The target, the tRNA threonylcarbamoyladenosine biosynthesis protein TsaB from a Chlamydiota bacterium: MTALILDTSQNISLLGLAEGKQLVKSLFLEGRSTSLLPALKDFCDLKNLLYIAVGTGPGSWMGVRTAATVAKTLSFALEIPLIEFASPLAFLPTQEGSFTIVGDAKMGQLYVLTGETKEGKVQNLSSPTLIAPEQFNSTSDFLCDLRKDPMPNFHWVCTYAHEQFIQGNTIDANALKLSYLR

The starting design, a 73-residue minibinder: SKEEKEKLLKEIYESMEKGDVSLVPGAFRVLDGVDDDDEEAEEDEEFQELLNNEEKQQKLFQEYSELVKEARQ

The two are predicted to dock like this:
Amino acid sequence: MTALILDTSQNISLLGLAEGKQLVKSLFLEGRSTSLLPALKDFCDLKNLLYIAVGTGPGSWMGVRTAATVAKTLSFALEIPLIEFASPLAFLPTQEGSFTIVGDAKMGQLYVLTGETKEGKVQNLSSPTLIAPEQFNSTSDFLCDLRKDPMPNFHWVCTYAHEQFIQGNTIDANALKLSYLR
Amino acid sequence: SKEEKEKLLKEIYESMEKGDVSLVPGAFRVLDGVDDDDEEAEEDEEFQELLNNEEKQQKLFQEYSELVKEARQ
């Protein structure tokens, strides 16, 4: 069953098409101000979508809102549910283990999320927390530093979104909440 | 107010569905879920550029309308 994946939290806009847990194709677009809408017409058959997974941040303020607006509009038009995911999940390596994700929270601060990938699932994913750079210390198996523009990887997003969908953990467009750091 | 934002959102989606590309006041603040007093939104240069550029707003709204019409066919 087909799902659209959207994330515009970083400097690159990300489109993914999934069948169940499997990524079928992806498209990466430079710049957040570039419209996703023209790309979507050629990217997939919108009428076949069962749900939309949308990254809610943290990340670029306007970027995160762009993905949210597109997702809400499609959910309305297609009458299909949304699944929220923490945008940093789109940058985890496929390898399993404990992870720390760090990003630029601006104003001289960092944001940090922690969790683990285990038994084919994302577990214990924390909410983002703000820290001062001098207080940052990671003891996780992996450090994912978003400030270094890591390669996107939809593996865990596809897995997470599919699990949420089959469990009925979906929302409608009116319930979509963005991740604000402050 | 919350009721005003919900009413405006409904008008926006109905306009998109009908293919009416007329821009409603405050549309992009409501579509993006921005509160009127959100200080981070006021400091975002890209978002402020969008809010101050009616031609860009019209083009984007037309693209949303076309997407809705195509999805509904």

The site is mostly helical. It offers greasy side chains (L37, W61, M62, V70, L74, F76, A77, L78) among polar and charged ones (R32, S33, T34, R65, T69, K72, T73). All structures and binding outcomes here are computer predictions, not measurements. Each mutant is compared with the reference, the best design so far, and every edit is in the binder.

What does E46G/F47L/Q73M do? It is predicted to be very harmful. Binder E46 and F47 lay against target M62, F47 also against W61, and the terminal Q73 against target K47. The mutant has no reliable pose, perhaps because two smaller side chains leave M62 poorly covered.

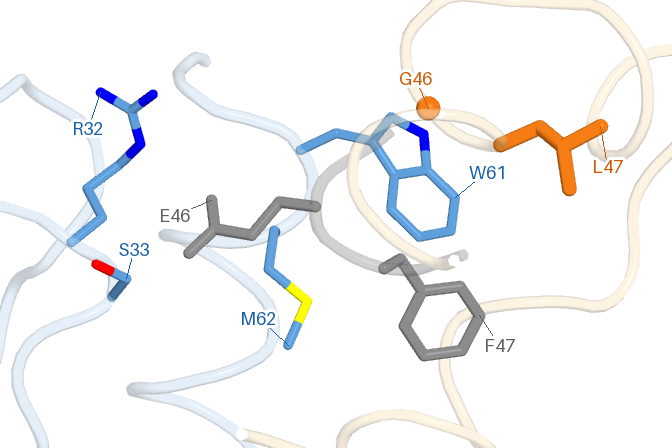
E46G/F47L overlaid on the earlier pose near target R32, S33, W61 and M62, with old side chains gray, new ones orange and target residues blue. Here and below, any dashes link polar atoms that lie close in one sampled model; some don't hold up in repeat predictions, and the text doesn't count them.

How does Y13N/V34I/E46M fare? This mutant is predicted to be strongly harmful, and its placement is uncertain. The three binder residues had touched target F76, W61/R65 and M62, respectively. Asparagine cannot replace a ring against F76, though any of these edits could be responsible.

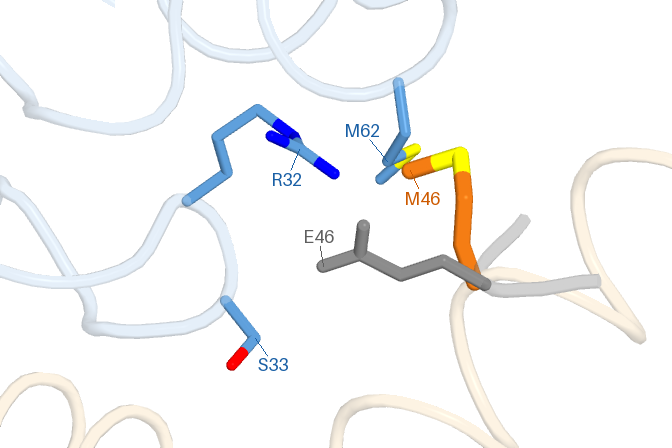
E46M overlaid on the earlier pose near target R32, S33 and M62.

What about G26S/K56L? The pair is predicted to be helpful and becomes the reference. Binder position 26, in helix 2, makes no lasting contact either way. In helix 6, L56 grazes target T34 where lysine had no steady partner, and binder E6 now meets target N174. These small changes hardly explain the gain.

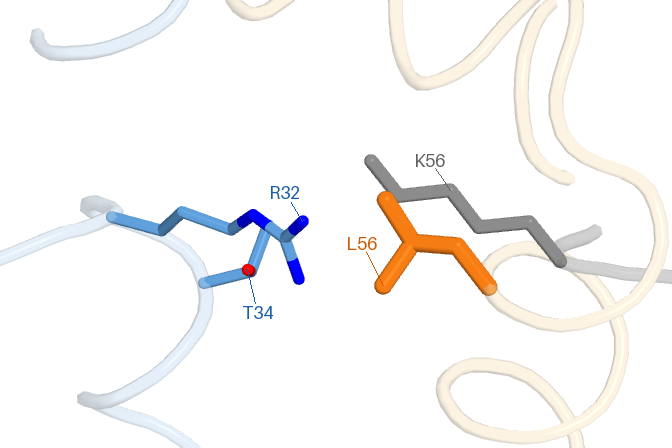
K56L beside target R32 and T34.

And Y13F/M16L/D32Y? It is predicted to be very helpful, and all three edits are carried forward. In helix 1, binder Y13 touched target T73, whereas F13 covers K72, T73 and F76; position 16 stays off the interface. In helix 3, binder D32 had a salt bridge to target R65 and a hydrogen bond to Y180. Y32 instead lies against W61, M62, R65 and T69, its backbone bonding to R65. Broader aromatic packing plausibly matters, but neither ring is tested alone.

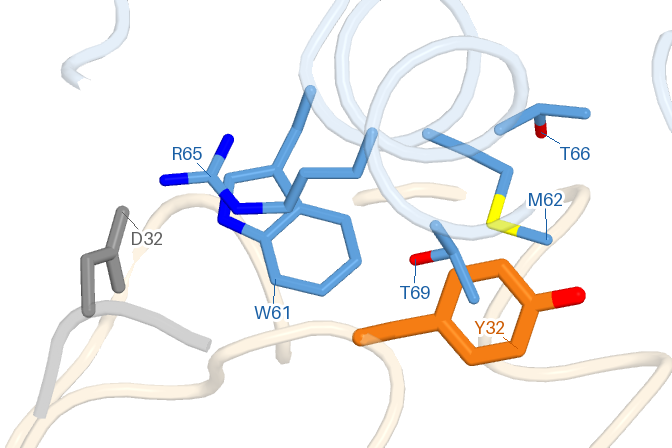
D32Y, with the old binder overlaid on the new pose, near target W61, M62, R65, T66 and T69.

Does G33Q/E46G/F47T change anything? It is predicted to be highly harmful. In the reference, binder E46 in helix 5 packs against target R32, S33 and M62 and hydrogen-bonds to S33 and T34; glycine only brushes M62. Binder T47 still reaches W61 and M62, but with less surface than a ring, while loop position 33 remains marginal. Binder Y32 also loses W61, suggesting a loosened patch.

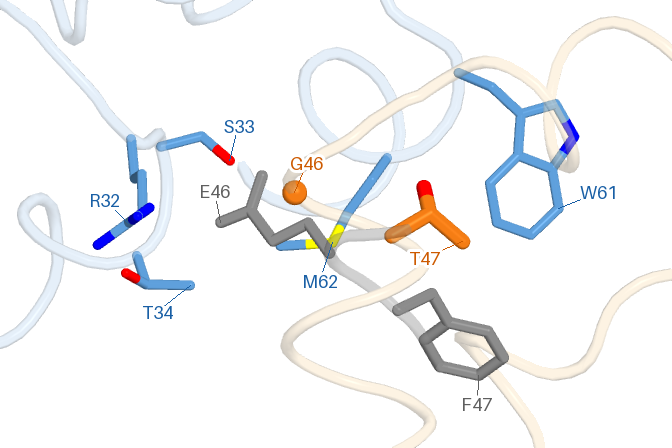
E46G/F47T near target R32, S33, T34, W61 and M62.

What follows from E17I/Y32Q/E63W? The combination is predicted to be very harmful. Binder Q32 hydrogen-bonds to target T69 but gives up the tyrosine's packing on W61 and T69. I17 loses a faint touch on target F76, while W63 adds T34 to its contacts with L37 and P38. Losing the tyrosine may be costly, or the tryptophan may fit poorly.

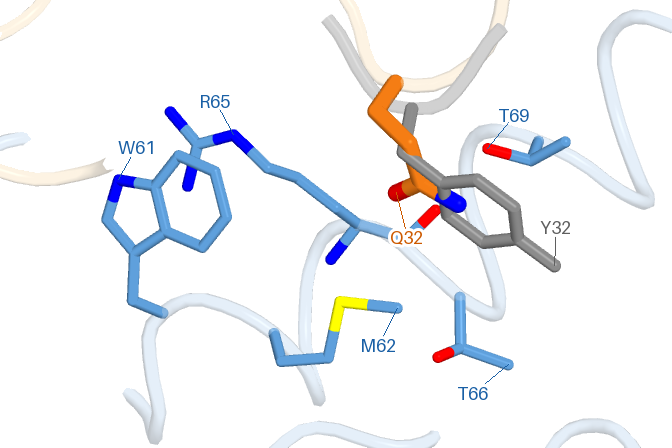
Y32Q near target W61, M62, R65, T66 and T69.

How about E6Q/E49P/L50R? It is predicted to be severely harmful, with no dependable pose. Binder E6 touched target N174, E49 paired with target R32, and L50 grazed M62. Proline may break helix 5, and a new arginine could repel R32.

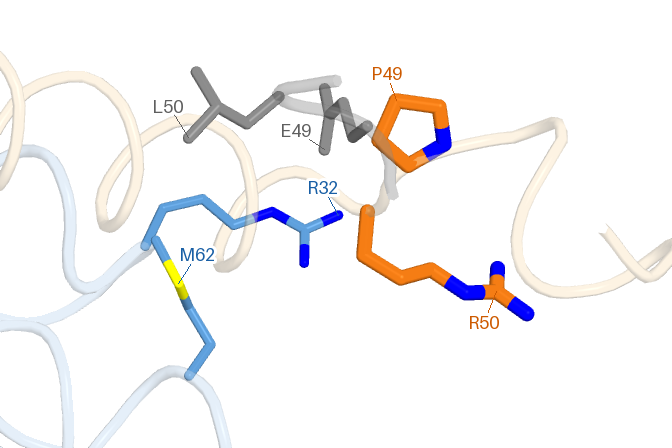
E49P/L50R overlaid on the earlier pose near target R32 and M62.

What happens with V68N/A71D? These edits are predicted to be strongly harmful. In helix 6, binder V68 rested on target A77, and A71 on A77 and L78. N68 makes only glancing contact, D71 nothing steady, and binder R72 loses its hydrogen bonds to the backbone of F76 and A77. Polar groups probably suit this greasy surface badly.

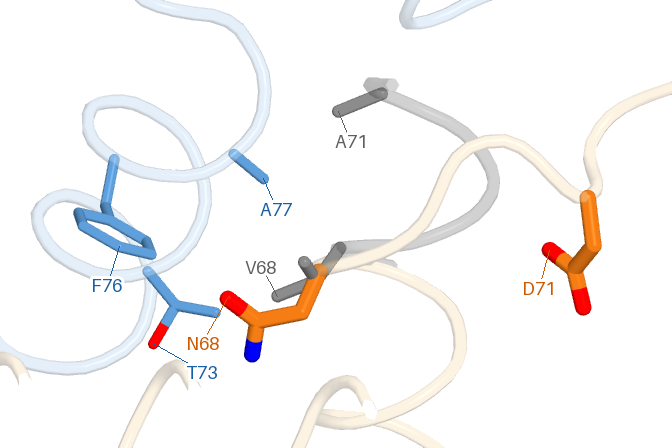
V68N/A71D, with the old binder overlaid on the new pose, near target T73, F76 and A77.

Where does F13V/V68M/E70D lead? It is predicted to be very harmful. Binder V13 keeps target F76 but no longer reaches K72 or T73. The longer M68 adds T73 to A77, yet binder R72 loses its bond to F76. Position 70 skims target K47 as before. The missing ring and the extra bulk at 68 are both suspects.

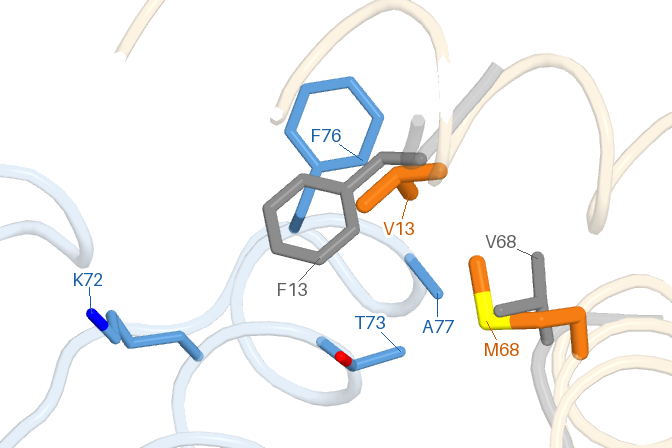
F13V/V68M near target K72, T73, F76 and A77.

What of E17Q/E49L/E70D? This mutant is predicted to be harmless, about level with the reference, which stays. Binder positions 17 and 70 remain peripheral. L49 gives up the salt bridge to target R32, but binder E46 takes it over while releasing S33. One acid may therefore be able to stand in for the other.

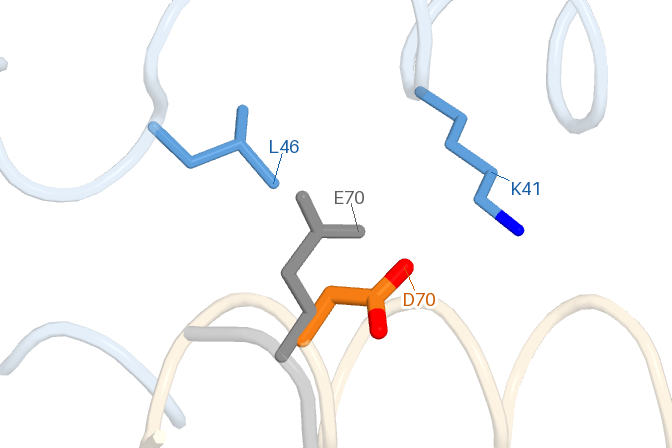
E70D near target K41 and L46.

What does A41L/E63K/R72K bring? It is predicted to be highly harmful, and no trustworthy pose emerges. Binder A41 in helix 4 sat against target W61, where leucine may not fit. E63 lay on target L37 and P38, and binder R72 bonded to the backbone of F76 and A77, which lysine's single amino group may do less well.

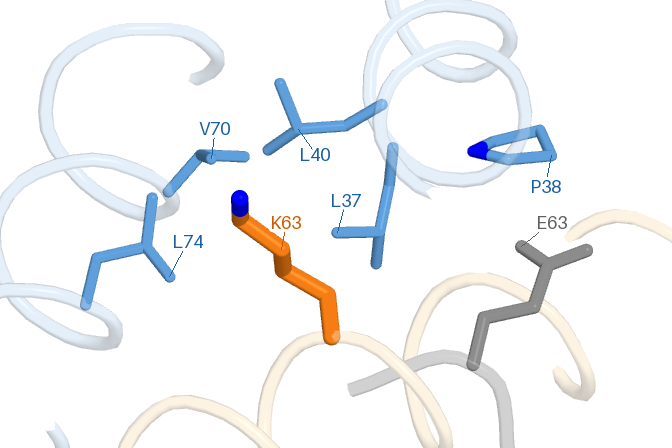
E63K overlaid on the earlier pose near target L37, P38, L40, V70 and L74.

And L31P/E46K? The pair is predicted to be very harmful, leaving the placement unresolved. Binder L31 packed against target T69 and bonded to it through its backbone, which proline could distort. Lysine at binder position 46 would bring a positive charge beside target R32.

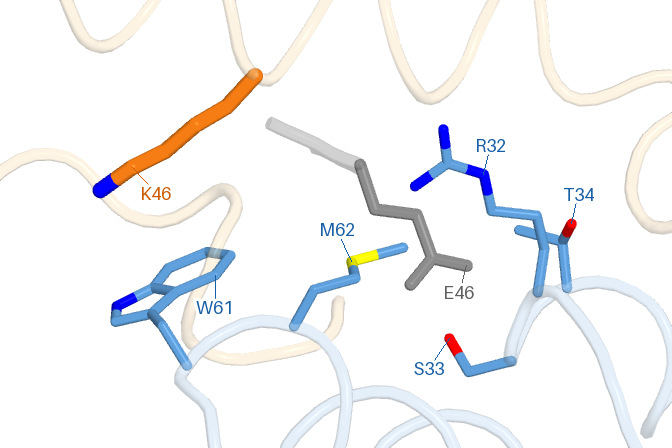
E46K overlaid on the earlier pose near target R32, S33, T34, W61 and M62.

How does L31M/E46P/A71N turn out? It is predicted to be severely harmful, again without a credible pose. Methionine is a mild swap against target T69. Likelier causes are proline removing binder E46's polar side chain from beside S33, and asparagine facing the nonpolar A77 and L78.

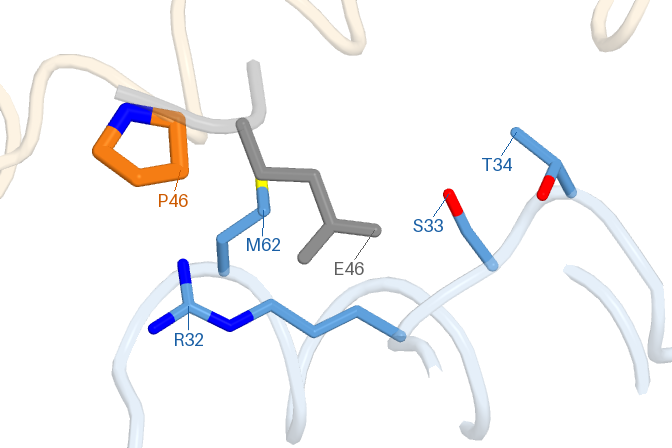
E46P near target R32, S33, T34 and M62.

What comes of P25E/F28P/Q57R? It is predicted to be helpful and becomes the reference. These binder positions, in helices 2, 3 and 6, have no steady target contact before or after, and binder Y32 even lets go of target W61 and R65. The contacts do not explain the gain; an effect on the binder's own fold is possible.

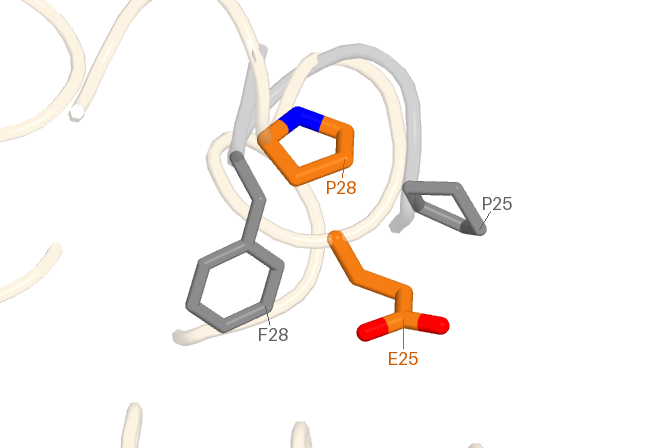
P25E/F28P, with the old binder overlaid on the new pose and no target residue close enough to draw.

What is the effect of L31Y/D44E? It is predicted to be strongly harmful, and the pose becomes unreliable. Binder L31 lay on target T69, and the loop residue D44 on W61. Both replacements are larger, so crowding is a reasonable guess.

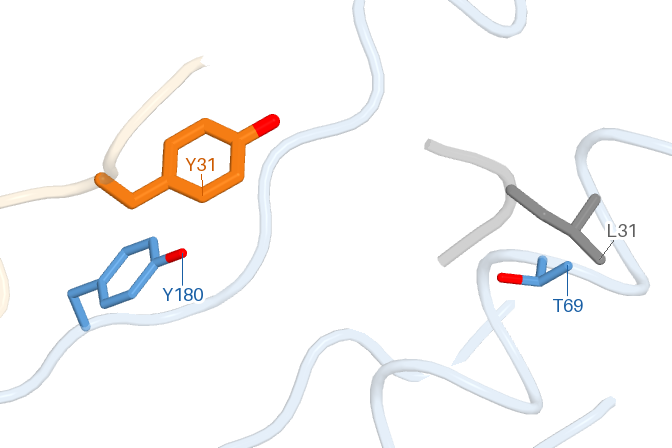
L31Y overlaid on the earlier pose near target T69 and Y180.

And E40I/E70Y/R72Y? This mutant is predicted to be very harmful, with no convincing pose. Binder E40 touched target W61, and E70 skimmed target K41, L46 and K47. Tyrosine is unlikely to reproduce binder R72's hydrogen bonds to the backbone of F76 and A77, though the edits cannot be separated.

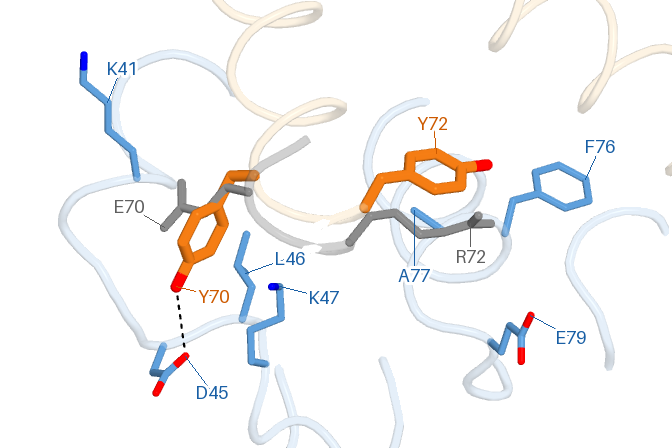
E70Y/R72Y near target K41, D45, L46, K47, F76, A77 and E79.

The best design overall carries Y13F/M16L/P25E/G26S/F28P/D32Y/K56L/Q57R and is predicted to bind far better than the start, with a confidently modelled interface. Its sequence: SKEEKEKLLKEIFESLEKGDVSLVESAPRVLYGVDDDDEEAEEDEEFQELLNNEELRQKLFQEYSELVKEARQ

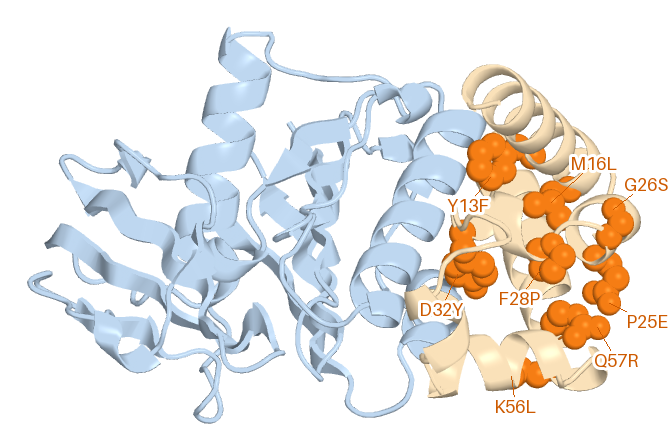
The final complex, with the target pale blue, the binder pale orange and side chains that differ from the start as orange spheres.

So what does this target want? Since edits always came in groups, each preference is an inference. The predictions favor aromatic rings at binder position 13, over target K72, T73 and F76; at 32, against M62 and T69; and at 47, against W61 and M62. They favor leucine at 31 beside target T69, and glutamate at 46 facing target R32, S33 and T34.

Along binder helix 6, they favor compact nonpolar residues at 68 and 71, against target A77 and L78, and arginine at 72 to bond with the neighboring target backbone. Binder Y64 and L67 fill out this face in the model but were never varied. Positions 17, 49 and 70 appear more forgiving.

The predictions argue against shrinking the rings, putting polar groups at 68 or 71, enlarging binder residues 41 or 44 beside target W61, placing proline at 31 or in helix 5, and bringing positive charge near target R32.